# Tuning a nanobody against a GDSL-type esterase/lipase

The target is a GDSL-type esterase/lipase family protein from Actinomycetes, possibly a single domain of it. The binding site spans helices and neighbouring loops, and the binder is a 116-residue nanobody.

Target sequence: RYGNSFDKTIRTKTYPAIVKSLRAVHKKAPHARVAILTYPWILPKKTGCFPSMPVAKGDVPYLRNEQATLNSAVVRAAKKTHSVAVNLNGVSNGHDACKKAGVRWIEPVIGGSNPVIVHPNPLGERRMAKQAEKVLHLH

Starting nanobody: EVQLVESGGGLVQAGGSLGLSCSASGLIFSVYAMGWYRQAPGKQREFVARIWGDSYTYYADTVKGRFTISRDNAKNTVYLQMNSLKPEDTAVYYCSSQHLLLPPYWGQGTLVTVSS

Predicted starting complex, target first:
Amino acid sequence: RYGNSFDKTIRTKTYPAIVKSLRAVHKKAPHARVAILTYPWILPKKTGCFPSMPVAKGDVPYLRNEQATLNSAVVRAAKKTHSVAVNLNGVSNGHDACKKAGVRWIEPVIGGSNPVIVHPNPLGERRMAKQAEKVLHLH
Amino acid sequence: EVQLVESGGGLVQAGGSLGLSCSASGLIFSVYAMGWYRQAPGKQREFVARIWGDSYTYYADTVKGRFTISRDNAKNTVYLQMNSLKPEDTAVYYCSSQHLLLPPYWGQGTLVTVSS
């Protein structure tokens, strides 16, 4: 029941938009390899860290599953458009925003004025880049 | 489909009070942070207040102590109680919803005019 509205949004809006964007990149740069990354895990599987991540305890597993759905759509869109998917589900496990400084890849969200509130930190950016290099076989 | 509908705007005299509400549909309300933003003529949209979860709130300094954000999860509604209103509070007020994984949704806005 939780996933009905979100799953529908991913299927009917988010996935088609990703496909369209990847096709546009291919059209504009037809000789480039095109890659898209999933997002690192934002939340752990079970136990959150209210209020640093202001998500109720019962909602943490639900939101974790929602991200799995979103990341799956990214991977499927990459496949459909002959793009490379850099899937971060494995490597980002254990690095969500509820982990300690030096371990987490995403900073906890607690306040601020920006309506878009989730950002990888410098460690996260480096590790995401490392995974992209690995998947693309870059040296 | 997600819809956010603001109501309660109008004309009020300086020093007065006004309550805004925003009705949400098409989303699992409890997992969204809900917020209010405002845009005065000729200015950029600015943050007013946000409420996370049950009652964790955050306010812009310009409204702290005068405005109160609250929510009723049973009614899928977020509220903004505005007290001690000033002409500087004149703006179109927008309801927003923020999911950790999605871009924010926005309402169409409701006009608040505070006269001297």

All structures and binding outcomes here are computed predictions, and experiments might show otherwise. Residues are numbered sequentially along each chain, not by an antibody scheme. Every mutation is in the binder, and each mutant is built on and compared with the best design so far, called the working design.

## 1. I28R

Binder Ile28, in CDR1, rests against target Tyr2 and Tyr62. How does I28R stack up against the starting design?

It comes out ahead in predicted binding and becomes the working design. Arg28 still touches target Tyr62 and forms a salt bridge with Asp59, which also gains a hydrogen bond from binder Ser30. Pairing opposite charges probably explains the gain.

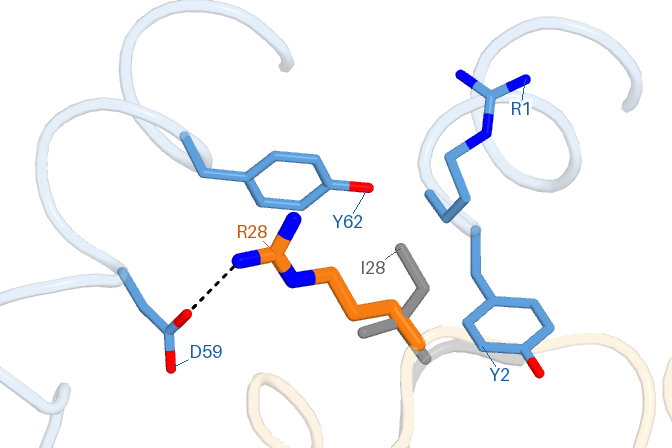
I28R beside target Tyr2, Asp59 and Tyr62, with the old side chain gray, the new one orange and target residues blue. Here and below, any dashes link polar atoms that lie close in one sampled model; the text counts only contacts that most of the models share.

## 2. G26D/L101Y

Binder Gly26 (CDR1) hydrogen-bonds through its backbone to target Ser5, while Leu101 (CDR3) lies against target Phe6, Glu66, Gln67 and Leu70. What is the expected effect of G26D/L101Y?

It is expected to enhance binding, and both mutations carry forward. Asp26 keeps the backbone bond. Tyr101 trades target Leu70 for Ile42 and Leu63, and hydrogen-bonds to the Leu63 backbone. The tyrosine looks the likelier contributor, though it is not tested alone.

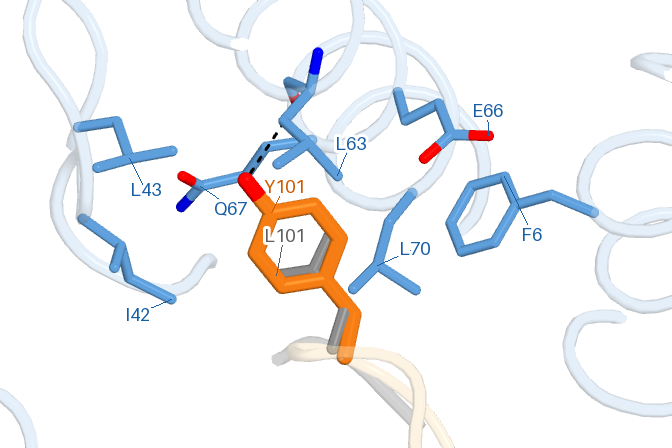
L101Y among target Phe6, Ile42, Leu63, Glu66 and Gln67.

## 3. G53A/Y58Q

In the binder's CDR2, Gly53 grazes target Pro54, and Tyr58 leans on target Gly112. Is G53A/Y58Q one to keep, cut or shrug at?

Keep it, as predicted binding improves. Ala53 only brushes target Pro54 and Ala56, and Gln58 skims target Ile110. However, binder Asp54 now meets target Phe50 and Ala56, and binder Trp52 reaches target Ile117, while binder Phe47 and Arg50 release the target's Gly112–Asn114 stretch. CDR2 may be settling into a better position.

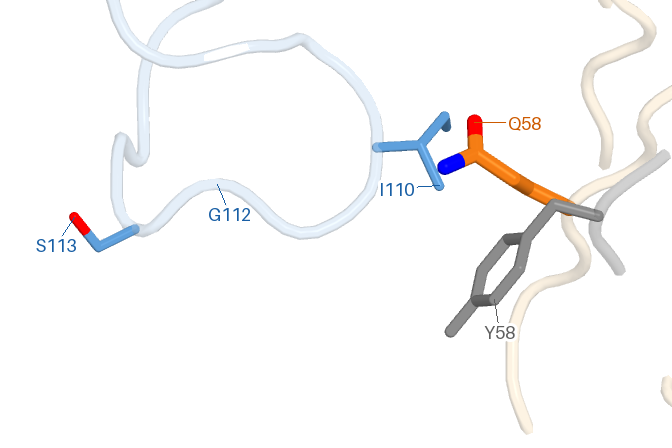
Y58Q near target Ile110, Gly112 and Ser113.

## 4. R28T/Y56D

Binder Arg28 pairs with target Asp59, and Tyr56 (CDR2) covers target Pro51 and Ile110. Would switching to R28T/Y56D improve binding?

No, it is a large predicted setback, and the working design stands. The mutant cannot be placed reliably on the target. Losing a salt bridge and an aromatic contact together is a plausible cause.

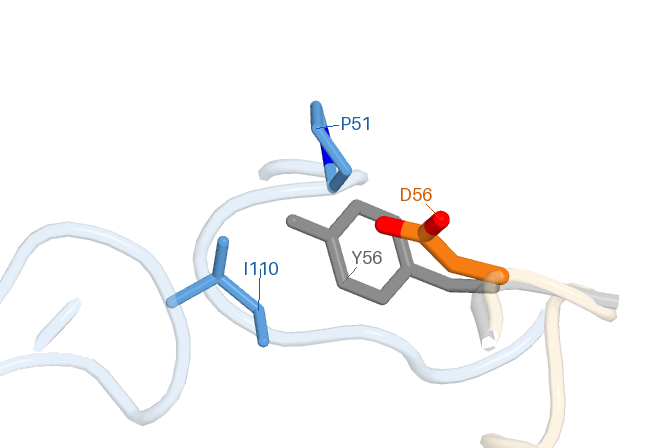
Y56D laid onto the earlier design's pose, by target Pro51 and Ile110.

## 5. Y105P

Binder Tyr105, in CDR3, hydrogen-bonds to target Thr9. Does Y105P strengthen binding?

No, modelled binding gets far weaker, with no dependable pose, so Tyr105 stays. Proline cannot supply that bond, and its constrained backbone may also distort CDR3.

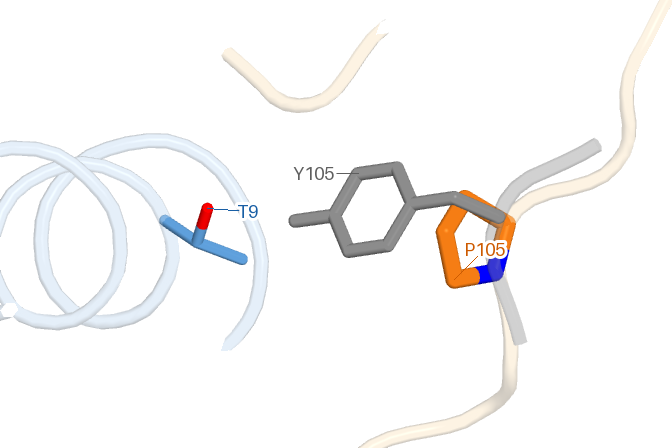
Y105P next to target Thr9.

## 6. D26G/R28N

The backbone of binder Asp26 bonds to target Ser5, and Arg28 engages target Asp59 and Tyr62. Would D26G/R28N be a step backward?

Yes, predicted binding worsens sharply, and the pair is dropped. No clear binding mode emerges. Earlier designs tolerate Gly26, so suspicion falls on Asn28, which offers neither arginine's charge nor isoleucine's nonpolar surface.

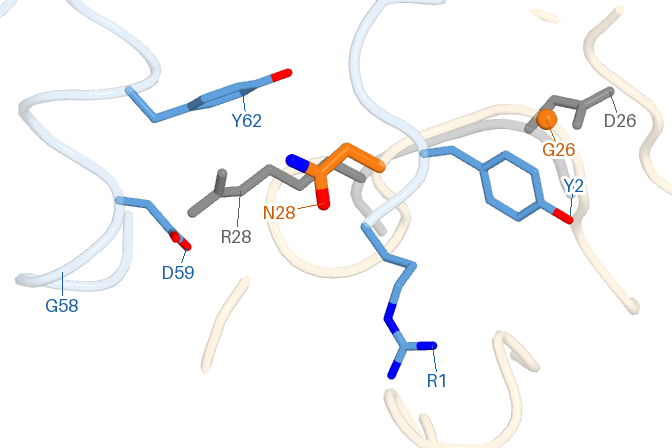
D26G/R28N with target Tyr2, Gly58, Asp59 and Tyr62.

## 7. Y101F/L102I

Binder Tyr101 bonds to the backbone of target Leu63, and its CDR3 neighbour Leu102 touches target Phe6 and Thr9. How does Y101F/L102I compare with the working design?

It falls behind in computed binding and is set aside. Phe101 preserves the ring's packing but, lacking a hydroxyl, loses the hydrogen bond. Ile102 keeps target Phe6 but misses Thr9. Either loss could account for the decline.

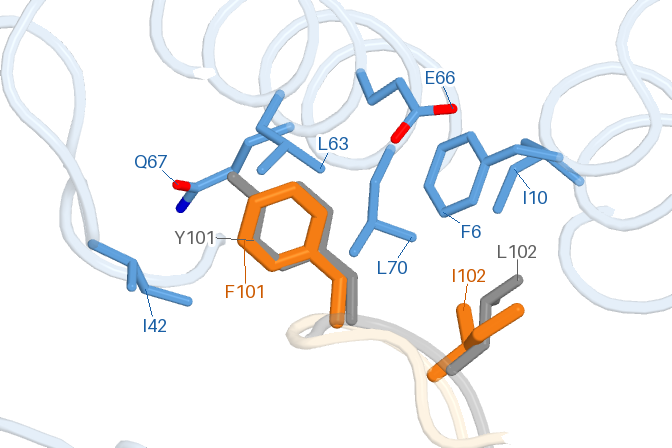
Y101F/L102I among target Phe6, Ile42, Leu63, Glu66 and Gln67.

## 8. Q58I/H99D

Binder Gln58 just reaches target Ile110, while His99 (CDR3) sits against target Phe6 and hydrogen-bonds to Glu66. What should Q58I/H99D do to binding?

It is expected to diminish binding greatly and is discarded. There is no trustworthy complex to inspect, but Asp99 would put a negative charge near target Glu66, so repulsion is a reasonable guess.

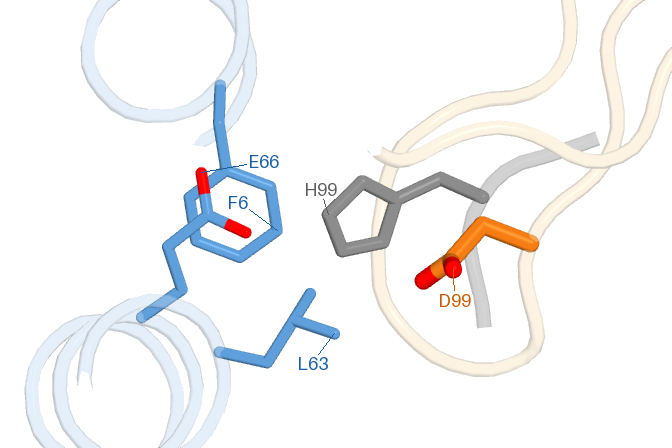
H99D laid onto the earlier design's pose, by target Phe6, Leu63 and Glu66.

## 9. R28W/H99N/L100M

Binder Arg28 and His99 engage target Asp59 and Glu66 respectively, and Leu100 (CDR3) touches target Met53. What is the call on R28W/H99N/L100M: keep, cut or indifferent?

Cut, because predicted binding is much worse. The nanobody's placement becomes uncertain. Replacing the partners of both acidic residues may be responsible, though no single mutation can be blamed.

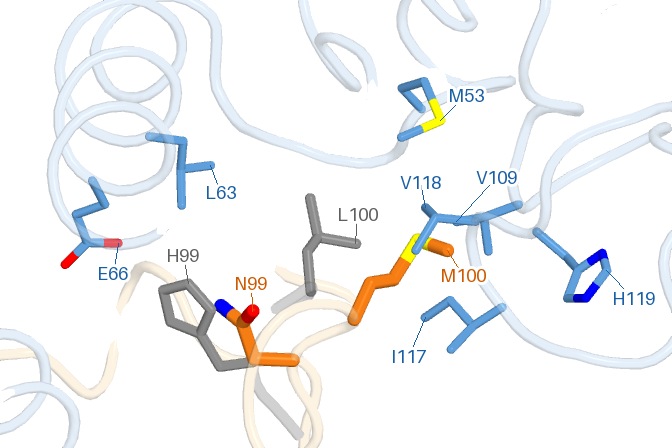
H99N/L100M laid onto the earlier design's pose, near target Met53, Leu63, Glu66 and Ile117.

## 10. L27F/A53V

Binder Leu27 (CDR1) grazes target Ser5, and Ala53 lightly touches target Pro54 and Ala56. Would adopting L27F/A53V improve the hold on the target?

No, it is a predicted setback and is not adopted. Phe27 finds no stable partner. Val53 presses on target Phe50, Pro54, Val55 and Ala56, but binder Asp54 loses target Ala56. The branched valine may crowd its neighbour, so added contact need not mean a better fit.

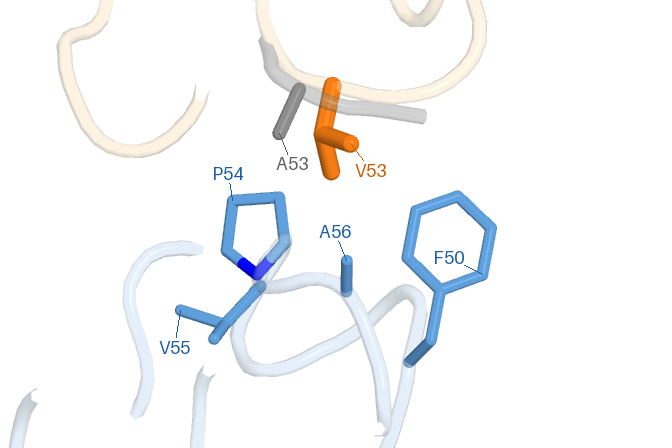
A53V against target Phe50, Pro54, Val55 and Ala56.

## 11. Y56W/L100V

Binder Tyr56 lies on target Pro51 and Ile110, and Leu100 on target Met53. Does Y56W/L100V tighten binding?

No, computed binding is far weaker, and neither mutation is kept. Trp56 adds target Phe50, but the shorter Val100 makes no lasting contact. Binder Trp52 loses target Ile117, while binder Phe47 and Arg50 return to the target's Gly112–Asn114 stretch. Lost nonpolar packing, a shift in CDR2, or both could be at fault.

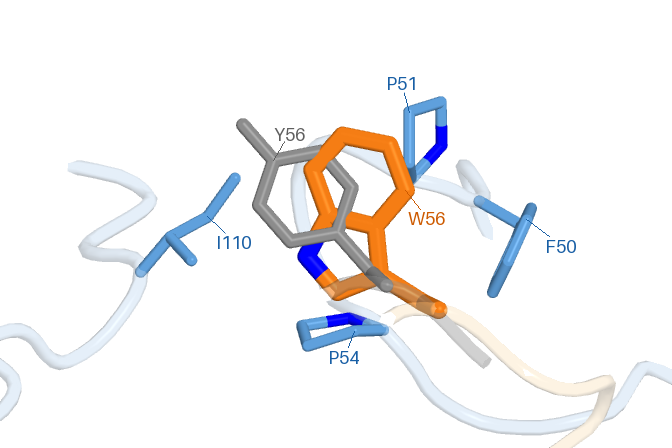
Y56W beside target Phe50, Pro51, Pro54 and Ile110.

## 12. V31W/W52M

Binder Val31 (CDR1) nestles against target Asp59, Tyr62 and Leu63, and Trp52 (CDR2) spans target Pro54, Val109 and Ile117. Would V31W/W52M set the binder back?

Yes, predicted binding drops steeply, so the working design is unchanged. Without a credible pose the reason is speculative: tryptophan may overfill valine's space, and methionine may poorly replace a broad ring.

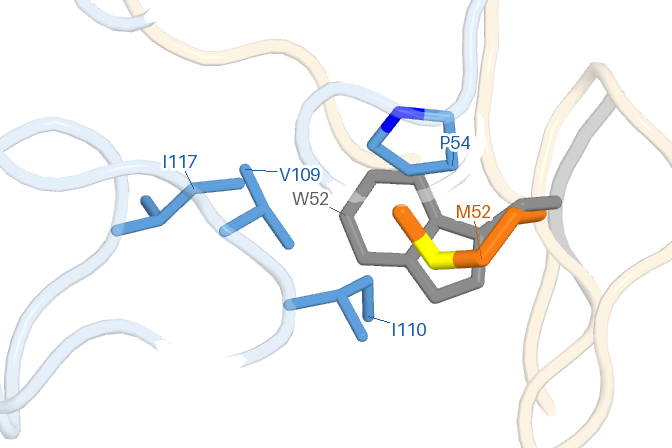
W52M laid onto the earlier design's pose, by target Pro54, Val109, Ile110 and Ile117.

## 13. D26T/L27D/D54E

Binder Asp26 bonds through its backbone to target Ser5, which Leu27 only brushes, and binder Asp54 meets target Phe50 and Ala56. How does D26T/L27D/D54E measure up against the working design?

It moves ahead in predicted binding, and all three mutations carry forward. Thr26 hydrogen-bonds to target Ser5, while Asp27 touches target Asn4 and bonds to both the backbone and side chain of Ser5. Glu54 keeps its predecessor's partners. Binder Glu1 and Ala53 gain backbone bonds to target Thr9 and Pro54 respectively. Aspartate suits the exposed amide groups at the start of a helix, which may contribute here.

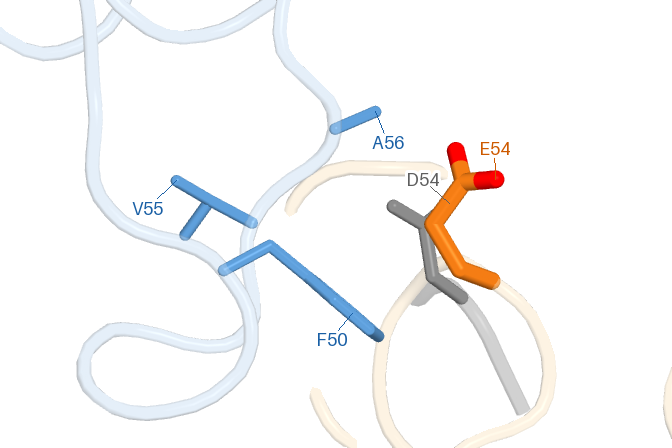
D54E near target Phe50, Val55 and Ala56.

## 14. T26N/Y101E

Binder Thr26 bonds to target Ser5, and Tyr101 sits among target Phe6, Ile42, Leu63, Glu66 and Gln67. What effect is expected from T26N/Y101E?

It is expected to diminish binding and is left behind. Asn26 has no consistent contact. Glu101 bonds to the backbone of target Gln67 but loses Ile42, Leu63 and Glu66. A carboxylate probably suits this partly nonpolar, partly acidic patch poorly.

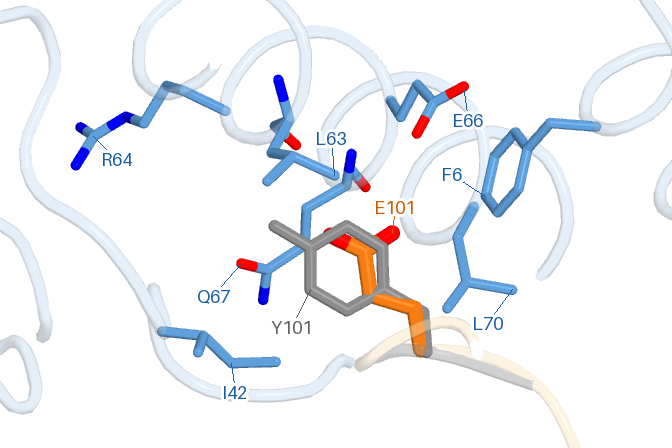
Y101E among target Phe6, Ile42, Leu63, Glu66 and Gln67.

## 15. A53W/Y101I

Binder Ala53 shares a backbone hydrogen bond with target Pro54 and touches Val55 and Ala56, while Tyr101 fills the patch around target Leu63. Should A53W/Y101I be kept, cut or treated as neutral?

It should be cut, as modelled binding worsens. Trp53 retains only target Ala56, and Ile101 only target Glu66 and Gln67. Binder Glu54 and Tyr56 also shed contacts. Tryptophan may push CDR2 away, while isoleucine lacks tyrosine's reach and hydroxyl.

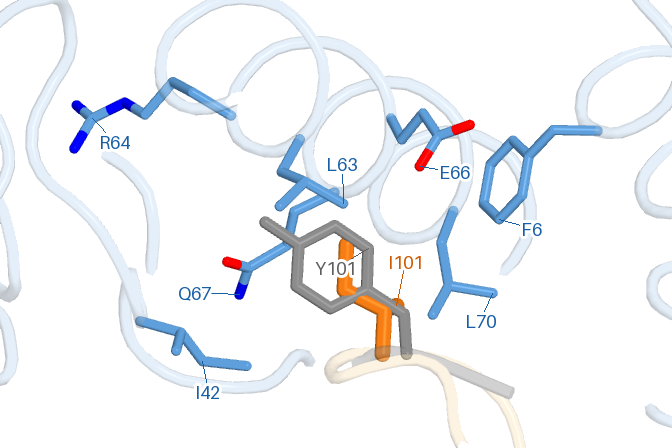
Y101I with target Phe6, Ile42, Leu63, Glu66 and Gln67.

## 16. D27Q/Q58L/H99M

Binder Asp27 and His99 hydrogen-bond to target Ser5 and Glu66 respectively, and Gln58 skims target Ile110. Would trading the working design for D27Q/Q58L/H99M be an improvement?

No, it is a major predicted setback and is rejected. Gln27 merely grazes target Gly3, Asn4 and Ser5. Leu58 meets target Gly111 and Gly112, and Met99 touches target Phe6 and Leu63 without bonding to Glu66. The new packing apparently cannot repay the lost hydrogen bonds.

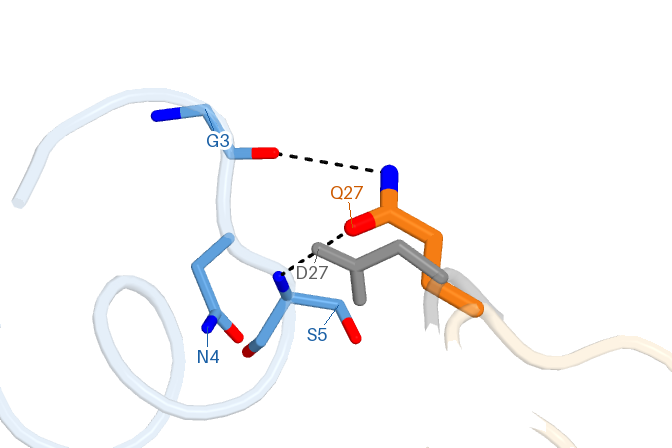
D27Q beside target Gly3, Asn4 and Ser5.

## What the target asks of a binder

The best design overall is mutant 13, which carries G26T/L27D/I28R/G53A/D54E/Y58Q/L101Y and is predicted to bind far better than the starting nanobody.

Final sequence: EVQLVESGGGLVQAGGSLGLSCSASTDRFSVYAMGWYRQAPGKQREFVARIWAESYTQYADTVKGRFTISRDNAKNTVYLQMNSLKPEDTAVYYCSSQHLYLPPYWGQGTLVTVSS

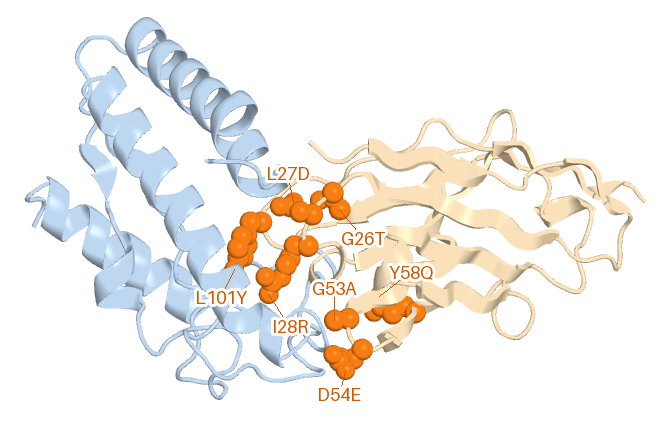
The final complex, with the target pale blue, the binder pale orange and side chains that differ from the start as orange spheres.

In CDR1, the predictions favor Thr26 and Asp27 as hydrogen-bond partners for target Ser5, a compact Val31, and a positive Arg28 facing target Asp59. Only the arginine's benefit is shown in isolation.

In CDR2, they favor aromatic Trp52 and Tyr56 over the target's nonpolar loop residues, with a small Ala53 close to target Pro54 and Glu54 against target Phe50.

In CDR3, they favor His99 bonding to target Glu66, Leu100 and Leu102 covering target Met53 and Phe6, and Tyr105 reaching target Thr9. Binder position 101 fares best with tyrosine, which offers both a ring for packing and a hydroxyl for the target's Leu63 backbone.

The predictions argue against proline at binder position 105. Less certainly, because these mutations come in combinations, they also disfavor extra bulk at 31 or 53, acids at 56, 99 or 101, a shorter side chain at 100, and giving up matched polar contacts for more nonpolar packing.